Side-chain changes in a minibinder against a NADAR family protein

The target was a NADAR family protein from Sphingomonadales.

Target sequence: MSEVERFTFFWSGPFSQWHKSAFNLDGVVYNTAEQYMMAEKARLFRDHEACARILAATDPRDQKAIGRRVRDFDESRWNTAARDIVYRGNRAKFTTHRDLLTTLFNTQGTTLVEASPLDTIWGIGLAADDPDANDRTKWRGTNWLGEVLTNLRDTLLAEQAAKGIPEIVERAVRKSKDRA

Starting binder sequence: MPKFRLKLANPPKIIGMFDEEQLDQVIEYAIENGLDAYIYDKNLEFKEKASPENLYKAREKILKEVE

A model of the two together, with the target as the first chain:
């Protein structure tokens, strides 16, 4: 009996960077993970005008378009920083909204996969209905967003399990047990 | 649940059933890369060719009229 990798495919909905999901990170409110990602991109390249415009834009289409025109863009520097930025934004997004956190945890036991036929970096370059999407050796992209979200989910599950172990030492009253 | 199909010109053809967010992501990709789009209805009948600067207008028209 062998274990078969299971996938949760997405390209829109709760796992999308474009999902409306207001969160505060370091004192700034963002309305989507895209807004955070693009604002951090602008900060990385010290384009304060683009950053201000991104923060003022409520539509993720506009946030992305402004981020694509950030001054002095260097692809190597962006690619080095991007996954950490996206991780931090999504951590804030999913820990701020209980319904989103529940949705993320309900994917436990699967690998999240951005099934975008266009994006070969953040997604797999294949739509979910492509037969090749079910075989990771045939993917045409690196699935960076899916990997970030899978790692985030697993990290948050581990953190929840650690907190669920009775922290009796800190509180003298070890009355209630964690829900297990 | 309404879905839309869009085929991009130059590079590889994309034929898919899109929800609105997916459609908007494809449109942004086409704008970014200067690509024309060929828009189809749910019955795979050609509706419209749109240049990058007209893609959101075409989207709005299609959403109102064909579904």
């Amino acid at each position: 009996m062998s274990e078969v990798e299971r996938f949760t495919f997405f390209w829109s909905g709760p796992f999308s960077q474009w999902h409306k999901s207001a969160f505060n990170l370091d004192g700034v409110v963002y309305n989507t993970a895209e807004q955070y990602m693009m604002a951090e991109k602008a900060r990385l390249f010290r384009d304060h005008e683009a950053c201000a415009r991104i923060l003022a834009a409520t539509d993720p289409r506009d946030q992305k378009a402004i981020g694509r025109r950030v001054r002095d863009f260097d692809e190597s520097r962006w690619n080095t920083a991007a996954r950490d930025i996206v991780y931090r934004g999504n951590r804030a997004k999913f820990t701020t909204h209980r319904d989103l956190l529940t949705t993320l945890f309900n994917t436990q036991g699967t690998t999240l996969v951005e099934a975008s036929p266009l994006d070969t970096i953040w997604g797999i370059g294949l739509a979910a209905d492509d037969p090749d999407a079910n075989d990771r050796t045939k993917w045409r992209g690196t699935n960076w967003l899916g990997e970030v979200l899978t790692n985030l989910r697993d990290t948050l599950l581990a953190e929840q399990a650690a907190k669920g172990i009775p922290e009796i030492v800190e509180r003298a009253v070890r009355k209630s047990k964690d829900r297990a | 649940m309404p879905k839309f199909r869009l085929k991009l010109a130059n590079p590889p053809k994309i034929i898919g059933m899109f929800d609105e967010e997916q459609l908007d992501q494809v449109i942004e990709y086409a704008i970014e890369n200067g690509l024309d789009a060929y828009i189809y209805d749910k019955n795979l009948e050609f509706k419209e060719k749109a240049s990058p600067e007209n893609l959101y207008k075409a989207r709005e028209k299609i959403l109102k009229e064909v579904e």

All structures and binding outcomes described here were predicted by computation, and none was measured.

The first round tried Q22→E in the binder's first helix. Should this change be adopted, the prediction ran, the target would be held far more weakly. Q22 had rested against the target's W11, and with glutamate there the binder could not be placed reliably. The two side chains are nearly the same shape, so the likely difficulty was negative charge added to an already acidic helix. The starting design remained the current lead.

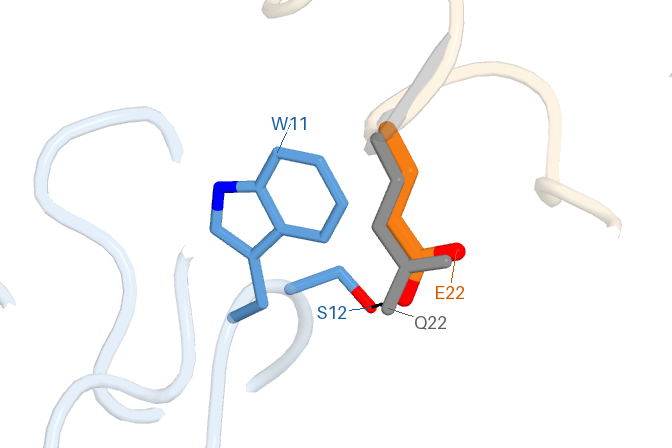
Q22→E beside target W11 and S12, with the old side chain in gray, the new one in orange and target residues in blue. Here and below, any dashes link polar atoms that lie close in one sampled model; some don't hold up in repeat predictions, and the text doesn't count them.

The second round combined E21→D, Q22→M, Q25→Y and Y56→K, which probably left the modelled binder holding the target far less tightly. No dependable binding arrangement emerged. In the lead, E21 and Q25 had hydrogen-bonded to the target loop running from W11 to W18, Q22 had touched that loop, and Y56, in the second helix, had lain against target R61. The loss could not be assigned to any one change, and all were dropped.

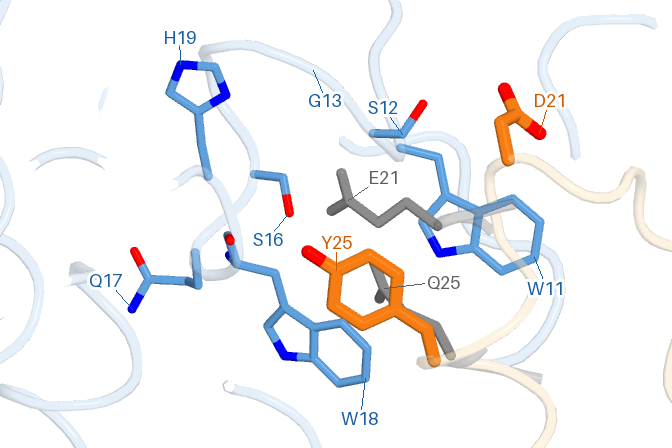
Q25→Y and E21→D, overlaid on the earlier design's pose, near target W11, S12, G13, S16 and W18.

In the third round Q25→K, compared with the current lead, was predicted to enhance affinity. Like the glutamine, the lysine hydrogen-bonded to the backbone of target W11 and lay against W18. It traded a hydrogen bond to the W11 side chain for packing against it, and gained a bond to target S16, while binder E28 lost touch with W18. Lysine's long hydrocarbon stem plausibly suited the tryptophans while carrying a hydrogen-bond donor into the loop. K25 was carried forward.

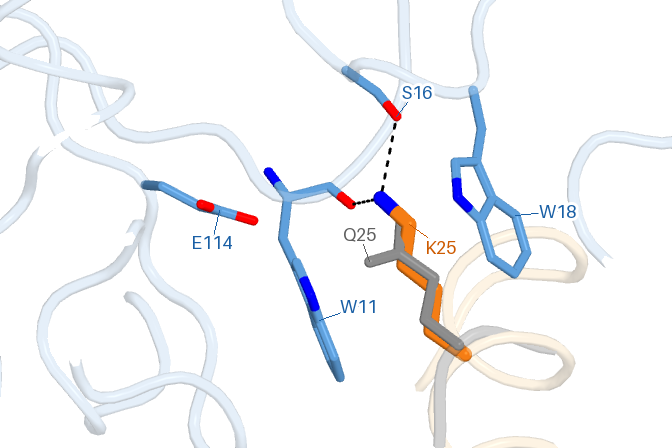
Q25→K among target W11, S16, W18 and E114.

The fourth round tested E21→D alone. Were it adopted, the target was expected to be held far more weakly. E21, in the first helix, had fitted against target S12 and W18 and hydrogen-bonded to S16 and the backbone of G13. Aspartate keeps the charge but is shorter by a methylene group, and its failure to give a well-defined complex suggested that reach mattered here. The lead kept E21.

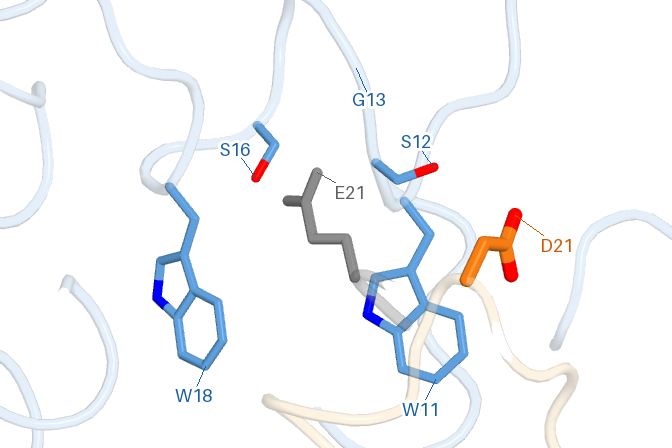
E21→D, overlaid on the earlier design's pose, with target S12, G13, S16 and W18.

The fifth round brought together E21→D, Q22→E, K25→D and E32→K, and by the calculation these probably left the binder much less tightly bound. Its position on the target became uncertain. The set reversed the charge of K25 at the tryptophan loop and that of E32, which had formed a salt bridge with target R68. Either reversal could have hurt, but E21→D had already failed by itself. None was kept.

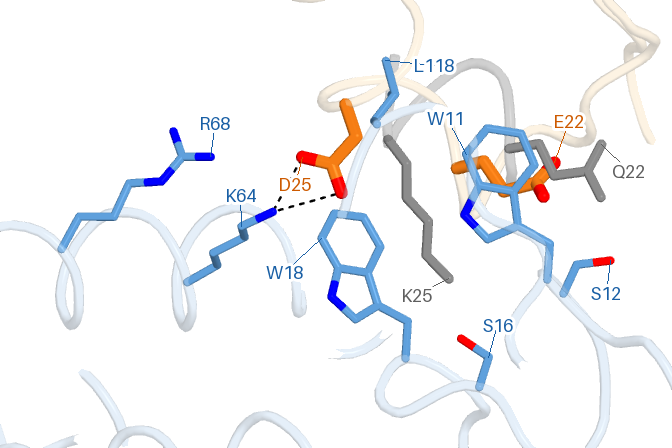
K25→D and Q22→E, shown with target residues including W11, S12, S16 and W18.

In the sixth round F18→V and E32→I, set against the current lead, were predicted to reduce affinity sharply. The valine, in a binder loop, still touched target W11 as the phenylalanine had. The isoleucine still lay against target R68 but could form no salt bridge. Elsewhere, binder E28 shifted from target R61 to a salt bridge with K64, and binder K13 met target L118. The lost charge pair or the smaller side chain at position 18 might have been responsible, and both changes were discarded.

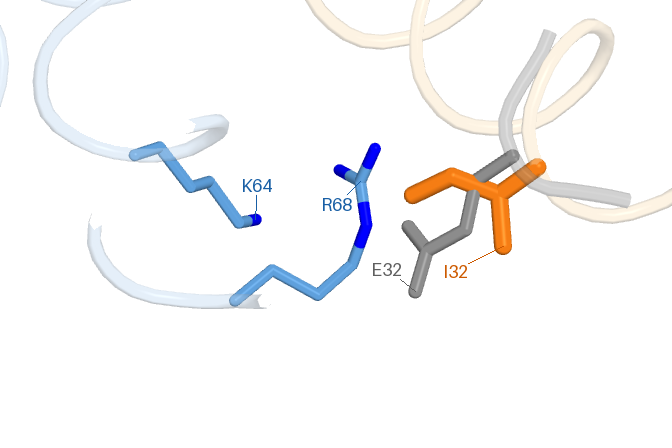
E32→I beside target K64 and R68.

The seventh round tried E21→L. Should leucine be adopted, the modelled hold on the target would be far weaker. Leucine offers bulk for packing, but its side chain cannot accept the hydrogen bonds that glutamate took from target G13 and S16, and no credible complex was found. Together with the aspartate result, this implied that the position needed both length and a polar tip. The lead was unchanged.

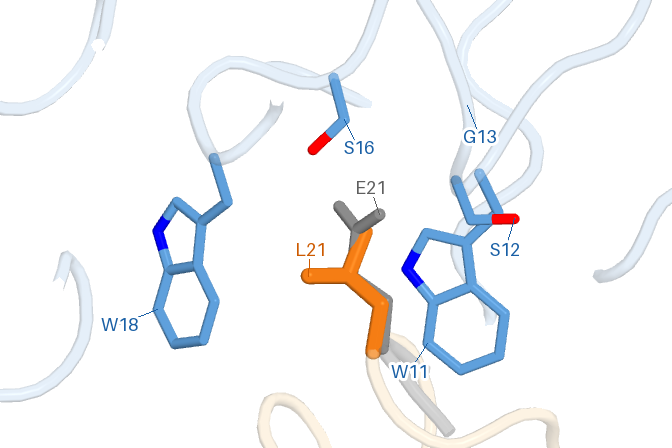
E21→L with target W11, S12, G13, S16 and W18.

The eighth round paired D19→S with K25→M, probably leaving the binder far less tightly bound in the prediction. The variant had no settled placement. D19, in a binder loop, had hydrogen-bonded to target S12, and K25 to target S16 and the W11 backbone. Methionine resembles lysine's stem without its amino group, so those bonds may have been missed, though the serine could equally have been at fault. Both were set aside.

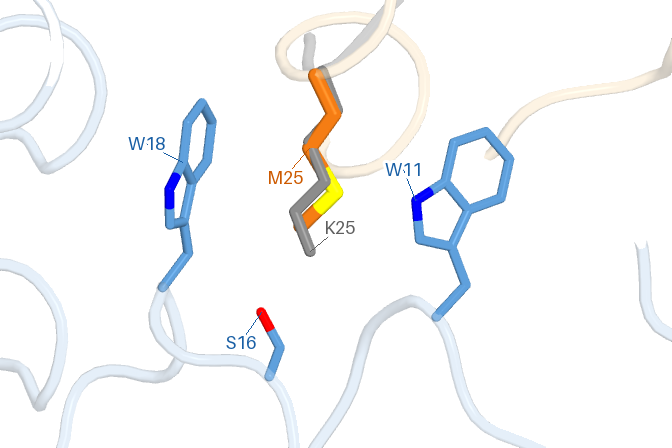
K25→M beside target W11, S16 and W18.

In the ninth round D24→K, compared with the current lead, was predicted to reduce affinity greatly. D24, in the first helix, had made a salt bridge with R61 on a target helix. Lysine would turn that attraction into repulsion, a plausible reason why the binder could no longer be positioned with confidence. D24 stayed.

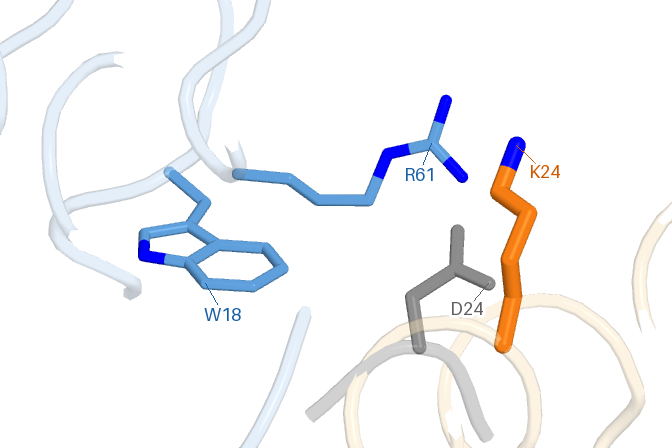
D24→K, overlaid on the earlier design's pose, near target W18 and R61.

The tenth round introduced P11→R and Q22→E. Were both adopted, the target was expected to be held far more tightly. The binder's loop proline had made no lasting contact, whereas the arginine hydrogen-bonded to the backbone of target P117. E22 did what Q22 had done in the lead, lying against target W11 and S12 and hydrogen-bonding to S12, while binder F18 lost its contact with W11.

The same glutamate had been damaging in the first round. Perhaps K25, now a helical turn away, offset its charge, or the new arginine anchor compensated for it. The arginine was not tested alone, so the gain belonged to the pair, and both entered the lead.

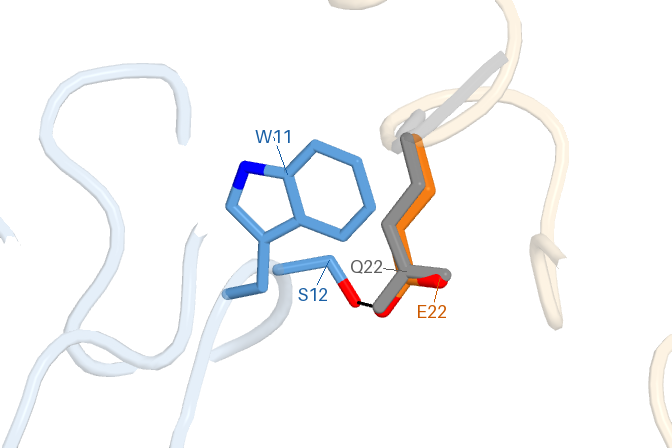
Q22→E next to target W11 and S12.

The eleventh round made the changes E21→L and E22→K, which probably left the computed complex much less tightly bound. No reliable arrangement was obtained. Leucine again removed the carboxylate that bonded to target G13 and S16, and lysine reversed the charge beside target W11 and S12. Since leucine alone had been enough to fail, little could be learned about K22. Neither was retained.

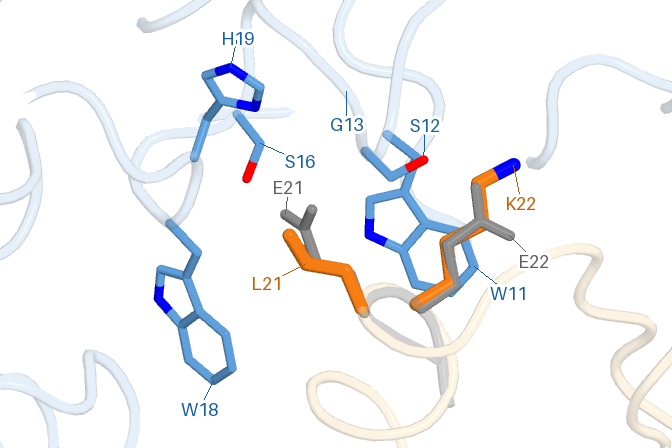
E21→L and E22→K near target W11, S12, G13, S16 and W18.

In the twelfth round Y56→E, relative to the current lead, was predicted to enhance affinity. The tyrosine by then only grazed target R61, whereas the glutamate formed a salt bridge with it. Binder D24 gave up its own bridge to R61, so the arginine in effect changed partners. An acid on the second helix may have been better placed to meet that charge. E56 joined the lead.

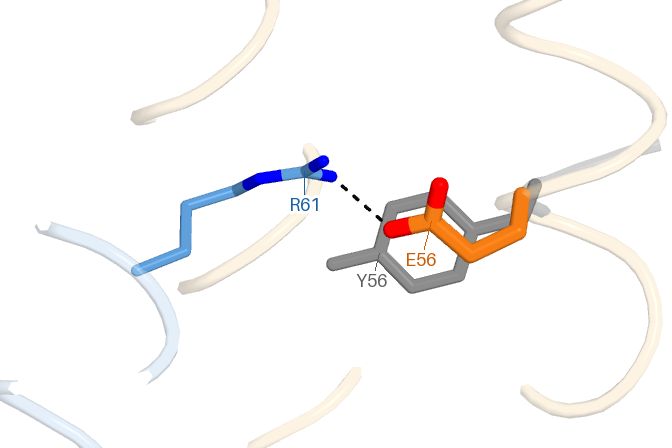
Y56→E beside target R61.

The thirteenth round tried E32→D in the first helix. Should it be adopted, the prediction was that the target would be held about equally tightly. Aspartate preserved both the packing and the salt bridge with target R68. The shortening that had been so costly at position 21 was tolerated here, perhaps because a flexible arginine can follow its partner more easily than a loop backbone can. The lead kept E32.

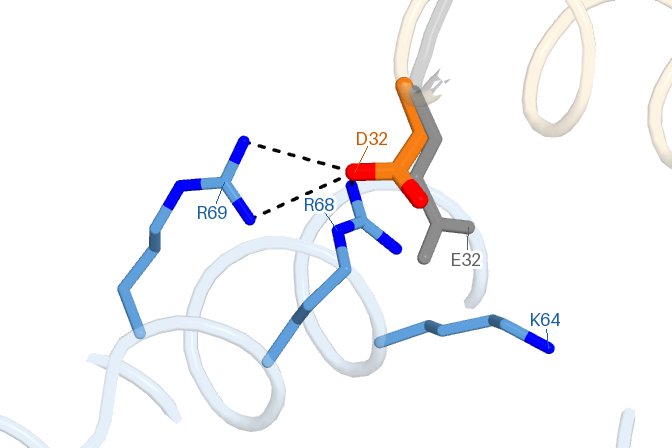
E32→D with target K64, R68 and R69.

The fourteenth round combined K13→R, E21→N, I27→M and E56→K, probably leaving the modelled binder far less tightly attached. Its placement was unresolved. Binder K13 and I27 had only brushed target D130 and R61, respectively. Suspicion therefore fell more on the short, neutral asparagine at position 21 and on the lysine replacing the acid paired with R61, although no change was isolated. The set was rejected.

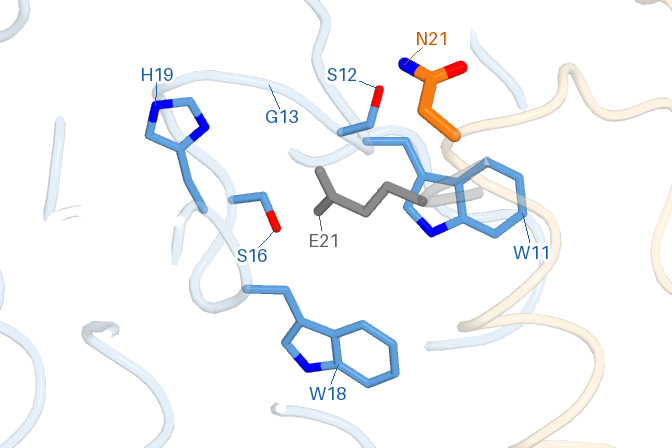
E21→N, overlaid on the earlier design's pose, near target S12, G13, S16 and W18.

In the fifteenth round D24→S and K25→E, compared with the current lead, were predicted to reduce affinity severely. Again no trustworthy complex resulted. D24 had still rested against target R61, and K25 had lain against the target's tryptophans. Glutamate cannot donate a hydrogen bond to the target's W11 backbone as glutamine and lysine could, and it would add an acid near binder E21 and E22. That was a reasonable explanation, but the serine's share was unknown. The lead stood.

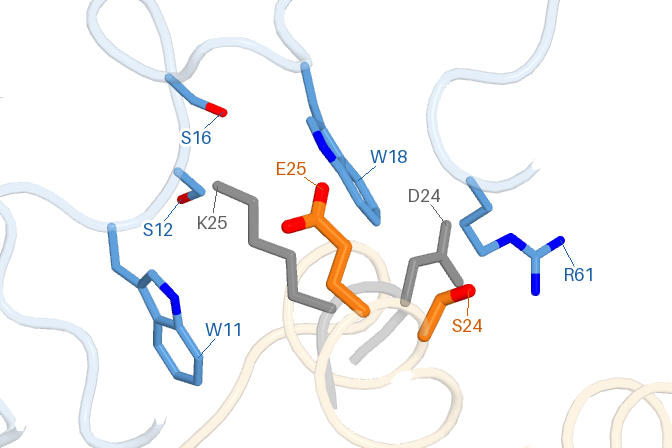
K25→E and D24→S, overlaid on the earlier design's pose, with target W11, S16, W18 and R61.

The sixteenth round brought F18→K, E32→D, N54→E and E56→D. Were these adopted, the target was expected to be held more tightly. Binder F18 no longer had a stable contact, and the lysine replacing it hydrogen-bonded to target S12. D32 and D56 kept the salt bridges to target R68 and R61, while position 54, in the second helix, made no lasting contact before or after. Binder R11 also settled against target L118, and E22 gained a hydrogen bond to the S12 backbone. The added loop contacts may have supplied the improvement, but no single change could be credited. All four were kept.

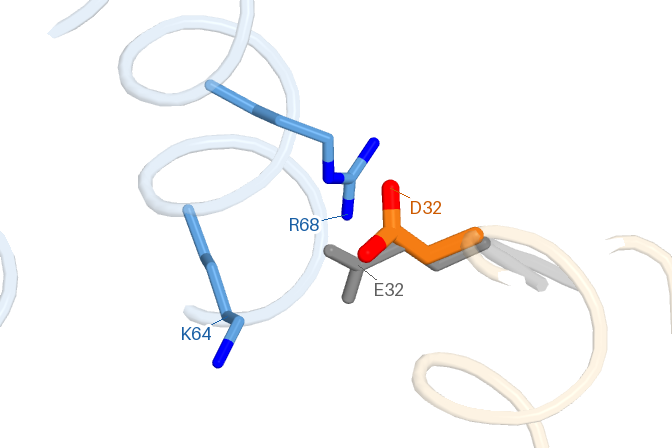
E32→D beside target K64 and R68.

This design was the best overall and was predicted to bind far more strongly than the starting one, with a confidently modelled interface. It carried P11→R, F18→K, Q22→E, Q25→K, E32→D, N54→E and Y56→D.

Final binder sequence: MPKFRLKLANRPKIIGMKDEEELDKVIEYAIDNGLDAYIYDKNLEFKEKASPEELDKAREKILKEVE

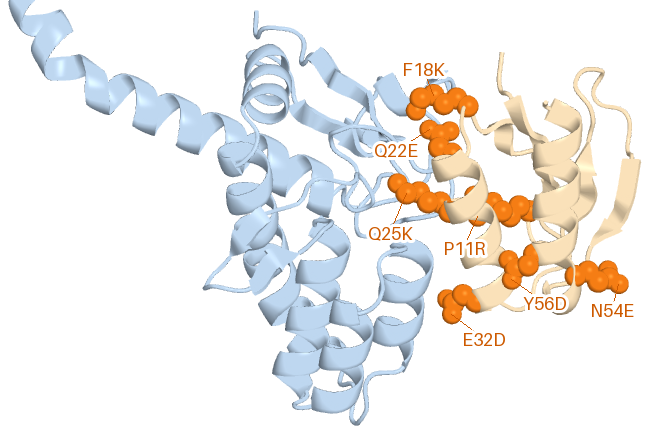
The whole final complex, with the target in pale blue, the binder in pale orange and side chains that differ from the start as orange spheres.

The predictions favored, above all, a precise fit to the target loop from W11 to W18. Binder position 21 called for glutamate, apparently for both its reach and its hydrogen bonds. Position 25 did best with lysine, which combined packing against the tryptophans with a donor at its tip. Binder K18, D19 and E22 added hydrogen bonds to target S12, although E22 succeeded only in the company of R11 and K25. Binder R11 reached target P117 and L118, while I15, V26 and Y29, which were never varied, supplied nonpolar packing around target W11 and L118.

Opposite the target's basic helical residues R61, K64 and R68, the predictions favored acids, found at binder positions 24, 28, 32 and 56. Charge seemed to count for more than length there, since either aspartate or glutamate formed the salt bridge at 32 and 56. The changes to avoid were a shorter or nonpolar side chain at 21 and a positive charge at 24. On the weaker evidence of combined changes, the predictions also disfavored losing the acid at 32, placing lysine at 56, and putting an acidic, aromatic or nonpolar residue at 25.